The target is a two-component response regulator from Vibrio, with this sequence: MKKFNILVFDDHPLVGVAIKATLSLMSCVDSISSVYSFRSALDVIKNKNINFVILDINLSDGDGYDFYRRIKSHGYQGKVLFYSAEESSLYSKLAFKSGADGYVCKSEHQEILRDAVEGISNGYTFFKFKSDKSGYENEEQVTLSNREAMVMSHLLNGKTNKDIGQLLKISDKTVSTYKKRLFDKYSVNNLVELIKVVNV

The starting design is a helical minibinder of 87 residues: MDYELLRRAKAKFRTASDPEAKLEAMMEIVGLYLLEMFETGGSPAVRRVYERYAARLARMLASGDVSQEELEDLLASFQADVRRAQQ

A model of the two together, with the target as the first chain:
């Protein structure tokens, strides 16, 4: 059985300690390290044999998807599971499209995190899509970039251009550009129309 | 709540032979309650209690200036404050 050296990156230290407690007795887990900043996370990945990353999306230093892309560009090829308070199905879809191995919401029972880690350690993916009995939303008819999916999810959660810009570390003008791209891709003219099309 | 994990964390806290081990056990206890709050939805008052104690425990970890007696008192205070916030 393959053993995993897990890095937990959540900037709330007690959440990281609780994740460690939740996972520490699993037979597929060799070690668990917790980090609380981009710098520490990159240092541990560079200097330790990490092959499984559990990653929060909402980090004080930025966006967990940006961190994911950064470690991939530095040659990280291990497993990646997002573990986040964000309940939007678009974040789960983004994780899937980005090549991550899973997405679990913190609002799920703690056993679900163990199930995800066990499944991923055995070579499966673990994703929750906002959907009925089929297991995900309507068939994909529009291809979104990672940035477009992030902007979409925040728009659906009622965030302003300013809020989105701060969360994604981009200007309000750049957010407006992404919004226009989303409207074009869905053939709509405003946010209300976009919401209706995406939620159908 | 995973009550088996909570029971083990409390046992670690009671039996810890040094202050650092006891601090880690307390962080584990408070962290498990934080995850429970995410699962069940906690009131803003309860969230503020958890965040206040999390910040205090993080400072104690960073300073390394920890005693077992202080941690015993801190756990009791945490439990009392959570009960008050739930009223």
């Amino acid at each position: 059985m393959k053993k995993f050296n897990i890095l937990v990156f959540d900037d709330h230290p007690l959440v990281g300690v609780a994740i460690k407690a939740t996972l520490s007795l699993m037979s597929c887990v060799d070690s668990i390290s917790s980090v609380y900043s981009f710098r520490s996370a990159l240092d541990v990945i560079k200097n330790k044999n990490i092959n499984f990353v559990i990653l929060d999306i909402n980090l004080s230093d930025g966006d967990g998807y940006d961190f994911y892309r950064r470690i991939k560009s530095h040659g990280y090829q291990g497993k990646v599971l997002f573990y986040s308070a964000e309940e939007s199905s678009l974040y789960s879809k983004l994780a899937f499209k980005s090549g991550a191995d899973g997405y679990v919401c913190k609002s799920e029972h703690q056993e679900i995190l163990r199930d995800a880690v066990e499944g991923i350690s055995n070579g499966y993916t673990f994703f929750k899509f906002k959907s009925d009995k089929s297991g995900y939303e309507n068939e994909e008819q529009v291809t979104l970039s990672n940035r477009e999916a992030m902007v979409m999810s925040h728009l659906l959660n009622g965030k302003t251009n300013k809020d989105i810009g701060q969360l994604l570390k981009i200007s309000d003008k750049t957010v407006s550009t992404y919004k226009k791209r989303l409207f074009d891709k869905y053939s709509v003219n405003n946010l209300v129309e976009l919401i209706k099309v995406v939620n159908v | 709540m995973d009550y088996e994990l909570l029971r083990r964390a409390k046992a670690k806290f009671r039996t810890a032979s040094d202050p650092e081990a006891k601090l880690e056990a307390m962080m584990e206890i408070v962290g498990l309650y934080l995850l429970e709050m995410f699962e069940t939805g906690g009131s803003p008052a309860v969230r503020r209690v958890y965040e206040r104690y999390a910040a205090r425990l993080a400072r104690m970890l960073a300073s390394g200036d920890v005693s077992q007696e202080e941690l015993e008192d801190l756990l009791a205070s945490f439990q009392a404050d959570v009960r008050r916030a739930q009223q």

The site is built around a largely nonpolar target helix carrying Pro13, Leu14, Val15, Val17, Ala18, Ala21 and Thr22, with His12 and Leu25 in the loops at either end. Beside it lie Ala85 and a more polar stretch running from Lys106 to Arg114. All structures here are generated by a model, and each effect on binding is predicted from them rather than measured.

The binder's second helix supplies most of the starting interface. Its Met27 rests on target Leu14 and Val17, Glu28 on target Ala21, and Val30 on target Leu14. Farther along, Leu35 meets target Ala18 and Gln110, Phe38 meets target Ala85 and Lys106, and Glu39 lies against target Glu108 and His109. Near the binder's N terminus, Asp2 forms a salt bridge with target Arg114, while Leu5 covers target Ala21 and Thr22 and Arg8 reaches target Leu25. Ala54, in the binder's third helix, also touches target Leu14. Every mutation below is in the binder, and each candidate is made from the best design so far and compared with it.

The first candidate, Phe38Met, is predicted to be damaging. Phenylalanine lays a flat ring against target Ala85 and Lys106, whereas with methionine the binder has no reliably modelled position. Both side chains are nonpolar, so hydrophobicity alone seems insufficient here. The starting design is kept.

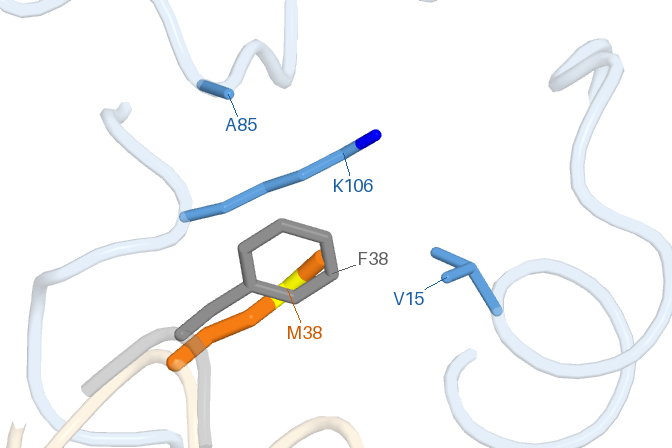
Phe38Met is shown with the old side chain in gray, the new one in orange, and target Val15, Ala85 and Lys106 in blue. Dashes in these pictures mark polar contacts in a single prediction; only those that persist from model to model count as bonds in the text.

With Phe38Lys, the design is expected to be a much weaker binder. The ring that covers target Ala85 and Lys106 is gone, and no convincing complex emerges. A likely added cost is the placement of a positive charge next to the target's own lysine.

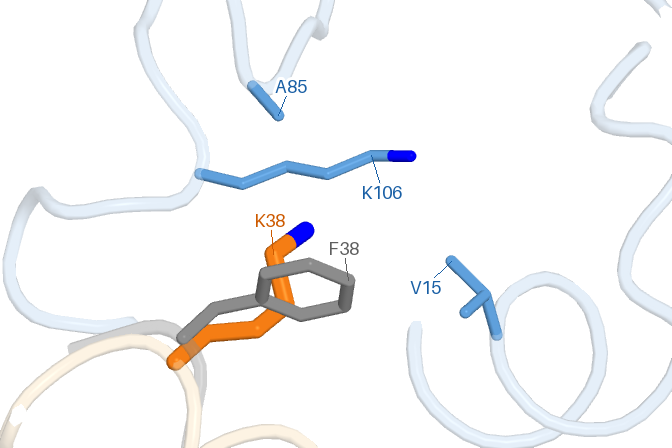
Phe38Lys is overlaid on the earlier design's pose, beside target Val15, Ala85 and Lys106.

Glu24Ser + Leu35Ile is predicted to be severely damaging. Both positions are in the binder's second helix, where Glu24 has no consistent partner and Leu35 sits against target Ala18 and Gln110. The variant's placement is uncertain. Isoleucine branches closer to the backbone than leucine and may fit this spot poorly, but the effect cannot be separated from that of the serine.

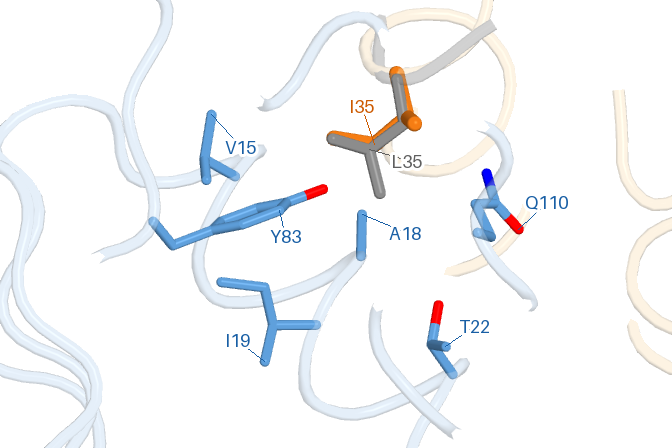
Leu35Ile is shown among target residues including Ala18, Ile19 and Gln110.

The candidate Phe38Ala + Glu39Lys is expected to be a weaker binder, and it cannot be docked with confidence. Alanine strips away the ring facing target Ala85 and Lys106, while lysine reverses the charge beside target Glu108 and His109. Either change could be responsible, and the starting design remains the best so far.

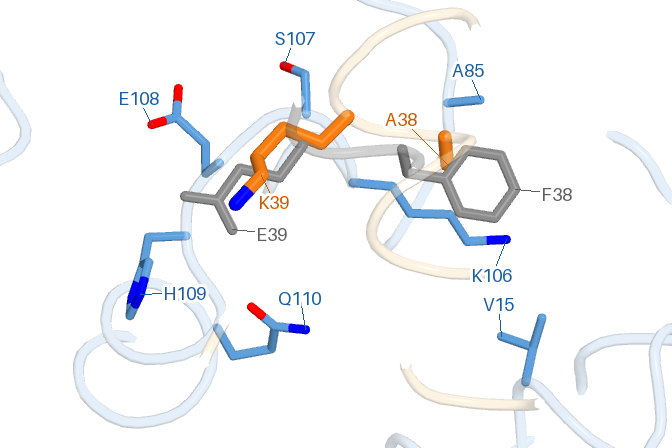
Phe38Ala and Glu39Lys appear with target Ala85 and the stretch from Lys106 to Gln110.

Asp18Thr + Phe38Tyr is predicted to be advantageous. Tyrosine preserves the aromatic packing against target Ala85 and Lys106 and adds a hydroxyl group, which may suit the polar edge of the site. Binder position 18 lies in a loop and makes no lasting contact before or after. Elsewhere, binder Arg8 loses its contact with target Leu25, so the contacts do not explain the gain, and neither mutation can be credited alone. Both are carried forward.

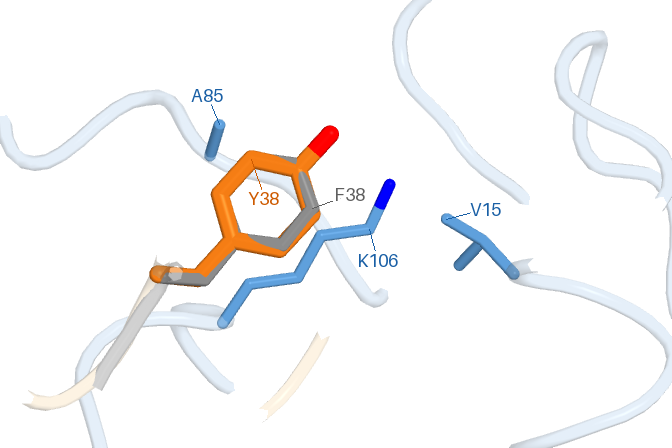
Phe38Tyr is shown next to target Val15, Ala85 and Lys106.

On this new background, Glu28Tyr is expected to give a much weaker binder. In the best design so far, Glu28 lies across target Val17 and Ala21, but the variant has no well-defined binding mode. Glutamate can rest its methylene groups on a nonpolar surface while keeping its charged tip in water. A rigid ring may be too bulky to do the same between these helices.

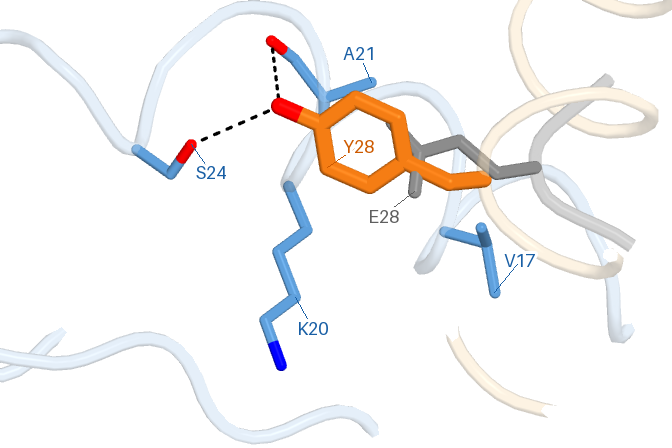
Glu28Tyr faces target Val17, Lys20, Ala21 and Ser24.

Tyr38Ser is predicted to be highly damaging. The tyrosine leans on target Ala85 and Lys106, and with serine the model no longer settles on a complex. Serine retains a hydroxyl but has little reach or packing surface, which suggests that the ring is the important part of tyrosine.

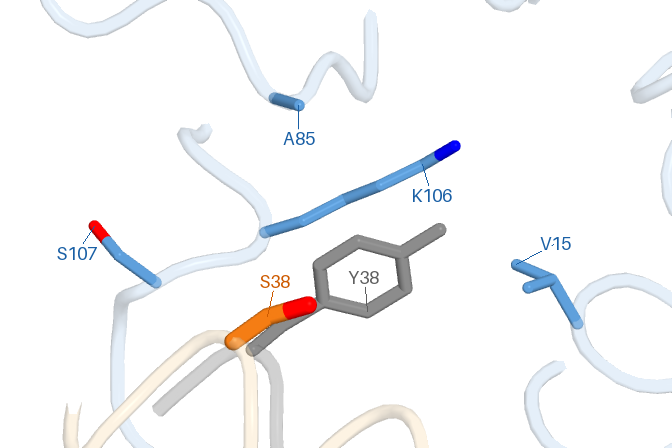
Tyr38Ser is drawn with target Val15, Ala85, Lys106 and Ser107.

For Glu24Pro + Leu32Phe, the expectation is a much weaker binder. Neither original residue is deeply engaged: Glu24 grazes target Val17 and Lys20, and Leu32 grazes target Ala18, Thr22 and Gln110. No trustworthy arrangement is found for the variant. Proline removes a backbone hydrogen bond donor and could distort the second helix, while phenylalanine could crowd the interface.

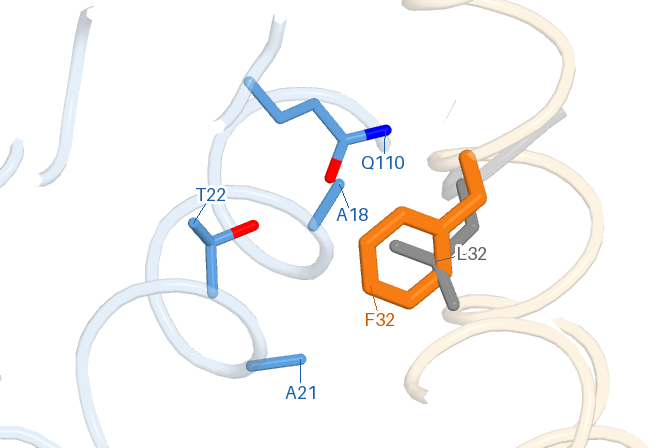
Leu32Phe is shown near target Ala18, Ala21, Thr22 and Gln110.

Combining Glu28Lys + Glu39Gln is predicted to be very damaging. Beforehand, Glu28 contacts target Val17 and Ala21 and Glu39 contacts target His109; afterward, the binder's position is unresolved. The pair removes two negative charges and adds a positive one, which may be unfavorable on a surface bearing target Lys20 and Lys106. The share of each mutation is unknown.

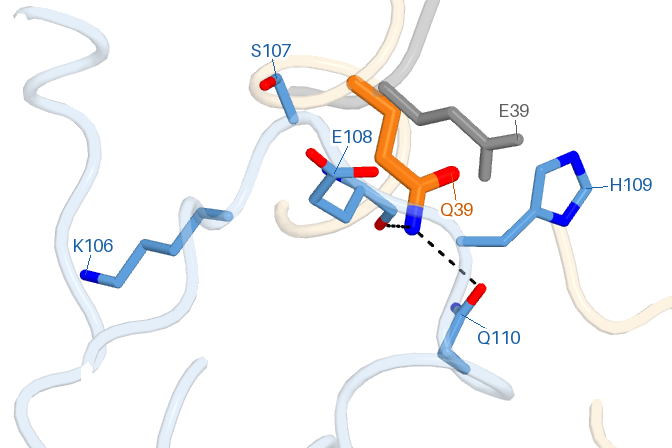
Glu39Gln appears alongside target Lys106, Ser107, Glu108, His109 and Gln110.

The Glu28Trp candidate is expected to be a far weaker binder. It puts the largest side chain where glutamate meets target Val17 and Ala21, and no dependable interface results. Together with the tyrosine result, this suggests that the position has little room for a ring, needs its negative charge, or both.

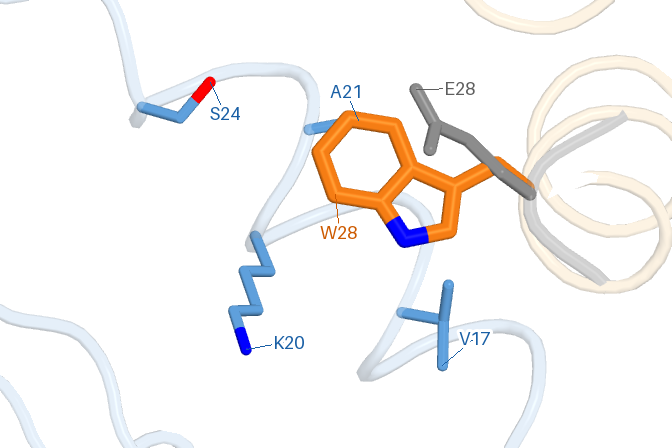
Glu28Trp is superimposed on the earlier design's pose, with target Val17, Lys20, Ala21 and Ser24.

Leu32Ser is predicted to be strongly damaging, and it leaves the bound arrangement in doubt. The leucine only brushes target Ala18, Thr22 and Gln110, so its direct contacts hardly explain so large an effect. It may support the binder's own fold or shield neighboring contacts from water, roles that a small polar residue would fill poorly.

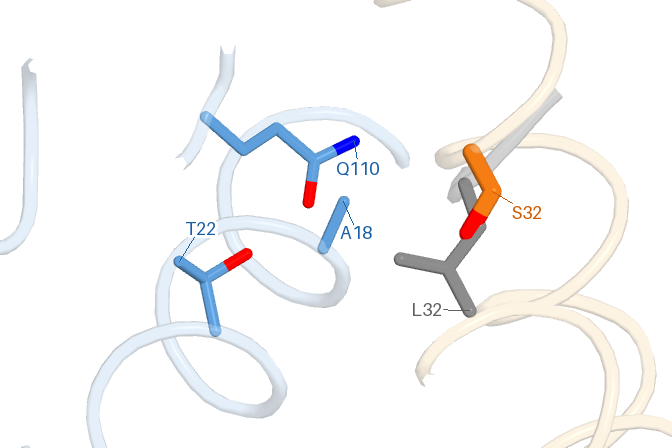
Leu32Ser is drawn beside target Ala18, Thr22 and Gln110.

With Asp2Glu + Leu34Glu, a weaker binder is expected. Asp2 makes the salt bridge to target Arg114, and Leu34 lightly touches target His12, Leu14 and Val15. The variant's structure is too uncertain to show whether the bridge survives. The first mutation keeps the charge but lengthens its reach, and the second brings a charge to a mostly nonpolar patch. The latter seems the likelier cost, although it is not tested alone.

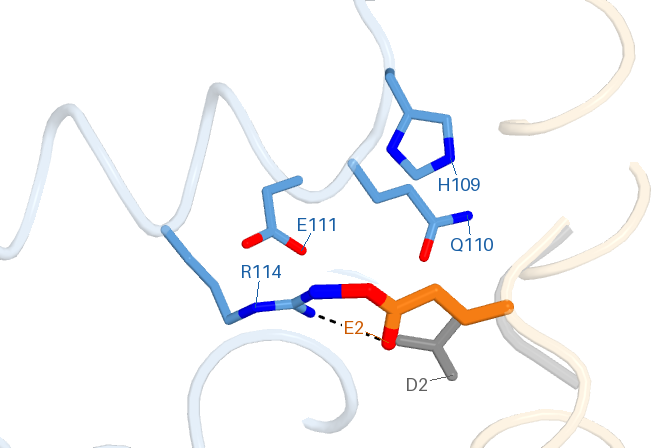
Asp2Glu is shown with target His109, Gln110, Glu111 and Arg114.

Leu34Tyr + Leu35Thr is predicted to be severely damaging. Leu34 borders target His12, Leu14 and Val15, and Leu35 presses on target Ala18 and Gln110; replacing both yields no credible docking. Tyrosine may be too large for the first spot, and threonine too short and polar for the second.

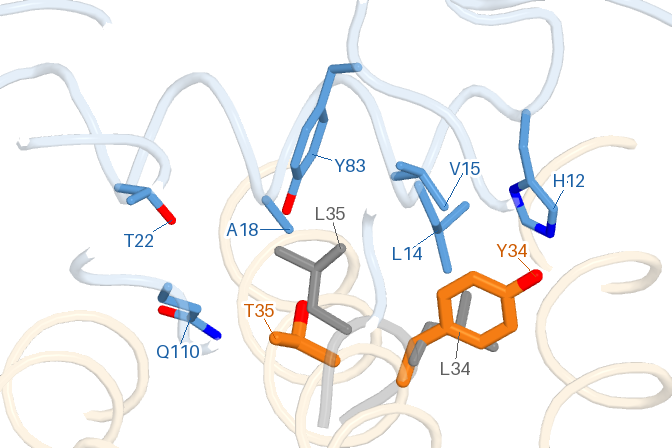
Leu34Tyr and Leu35Thr are laid onto the earlier design's pose, near target residues including His12, Leu14, Ala18 and Gln110.

Leu35Val alone is expected to make a much weaker binder. The leucine's packing with target Ala18 and Gln110 gives way to a poorly determined complex. Valine, like the isoleucine and threonine tried here in pairs, branches at the beta carbon. All three results fit a preference for leucine's shape or for its greater tendency to form a helix. The best design so far still carries only Asp18Thr + Phe38Tyr.

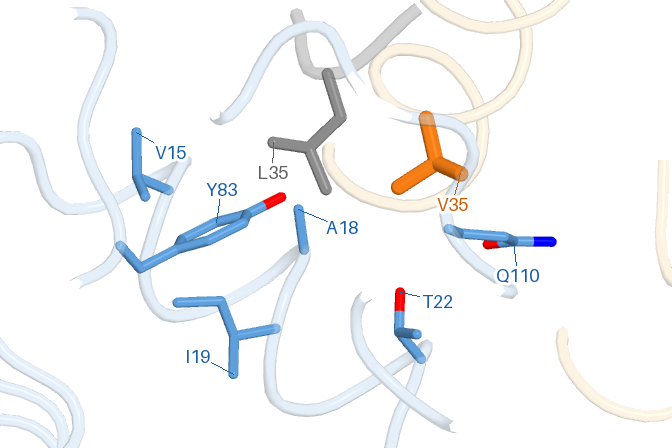
Leu35Val sits among target Val15, Ala18, Ile19, Thr22, Tyr83 and Gln110.

Ala58Leu is predicted to be highly advantageous. In the binder's third helix, alanine scarcely reaches target Pro13 and Leu14, whereas leucine packs against both. The larger side chain probably fills a gap and buries more of this nonpolar surface. Other contacts shift too: binder Arg8 regains target Leu25 and binder Glu39 picks up target Ser107, while binder Leu57 loses its contact with target Leu14. The mutation is carried forward.

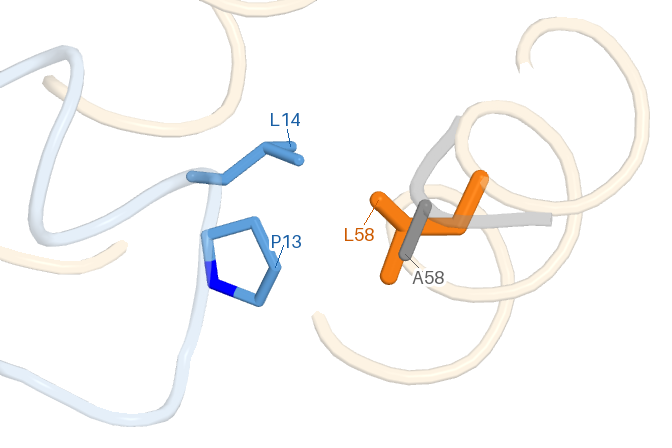
Ala58Leu is shown against target Pro13 and Leu14.

The candidate Tyr38Arg + Ala55Ser is expected to be a far weaker binder. Tyr38 still covers target Ala85 and Lys106, while Ala55, in the third helix, has no stable contact with the target. The variant cannot be placed reliably. Losing the ring and adding a positive charge near target Lys106 would echo the Phe38Lys result, though the serine may contribute. Neither mutation is kept.

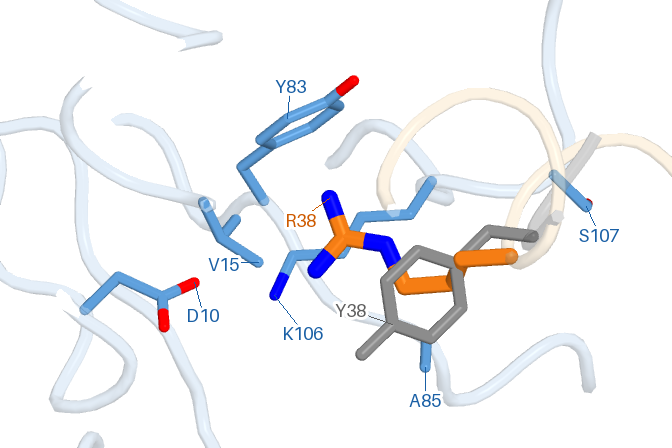
Tyr38Arg is overlaid on the earlier design's pose, with target residues including Asp10, Tyr83, Ala85 and Lys106.

Leu34Ile + Ala54Ser is predicted to be advantageous. In the best design so far, Leu34 rests on target Val15, and the isoleucine rests on target Leu14 instead. Binder position 54 skims target His12 and Leu14 as either alanine or serine, and a hydrogen bond from binder Glu51 to target His12 disappears. Closer enclosure of target Leu14 may outweigh that loss, but the two mutations are not tested separately. Both are kept.

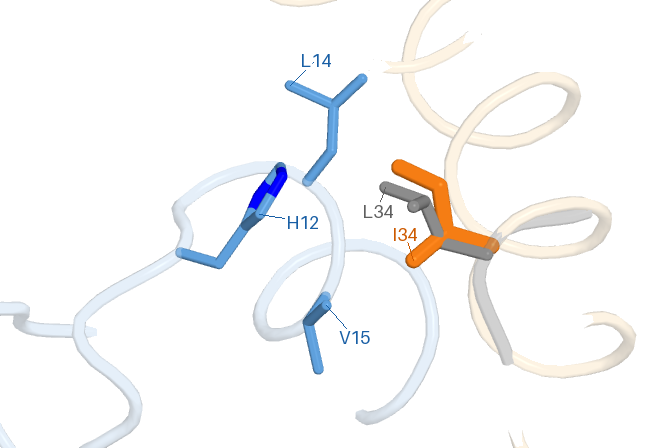
Leu34Ile is drawn with target His12, Leu14 and Val15.

The best design overall carries Asp18Thr + Leu34Ile + Phe38Tyr + Ala54Ser + Ala58Leu. Its interface is modelled with confidence, and it is expected to be a much stronger binder than the starting design.

Its sequence is: MDYELLRRAKAKFRTASTPEAKLEAMMEIVGLYILEMYETGGSPAVRRVYERYSARLLRMLASGDVSQEELEDLLASFQADVRRAQQ

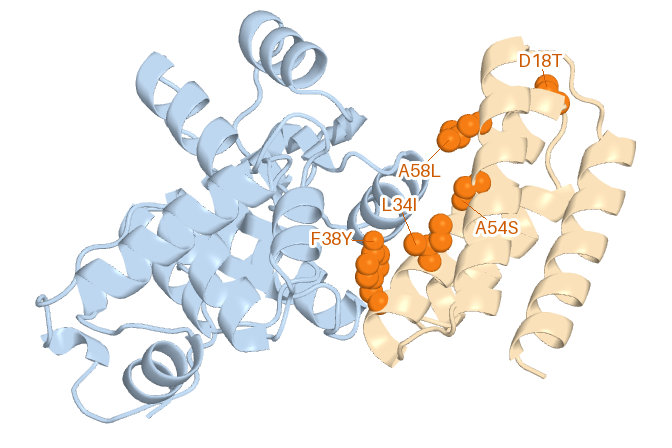
The whole final complex shows the target in pale blue and the binder in pale orange, with side chains that differ from the start as orange spheres.

Against this target, the predictions favor a binder that surrounds target Leu14 with nonpolar side chains. Binder Met27, Val30, Ile34 and Leu58 do this, and Leu58, which also covers target Pro13, gives the only gain traced to a single mutation. Along the binder's second helix, the predictions favor leucine at position 35 against target Ala18 and Gln110, leucine at the lightly contacting position 32, and an aromatic ring at position 38 against target Ala85 and Lys106. Glutamate at binder position 28, over target Val17 and Ala21, fares better than every replacement tried. Around the edge, the best design retains Asp2 paired with target Arg114, Leu5 on target Thr22, Arg8 on target Leu25, and Glu39 beside target Ser107 and His109, although their individual importance is untested.

The predictions disfavor small, flexible or positively charged residues at binder position 38, large rings at 28, serine at 32 and beta-branched residues at 35. On the less direct evidence of paired mutations, they also argue against proline within the second helix, lysine at 28, phenylalanine at 32, and glutamate or tyrosine at 34.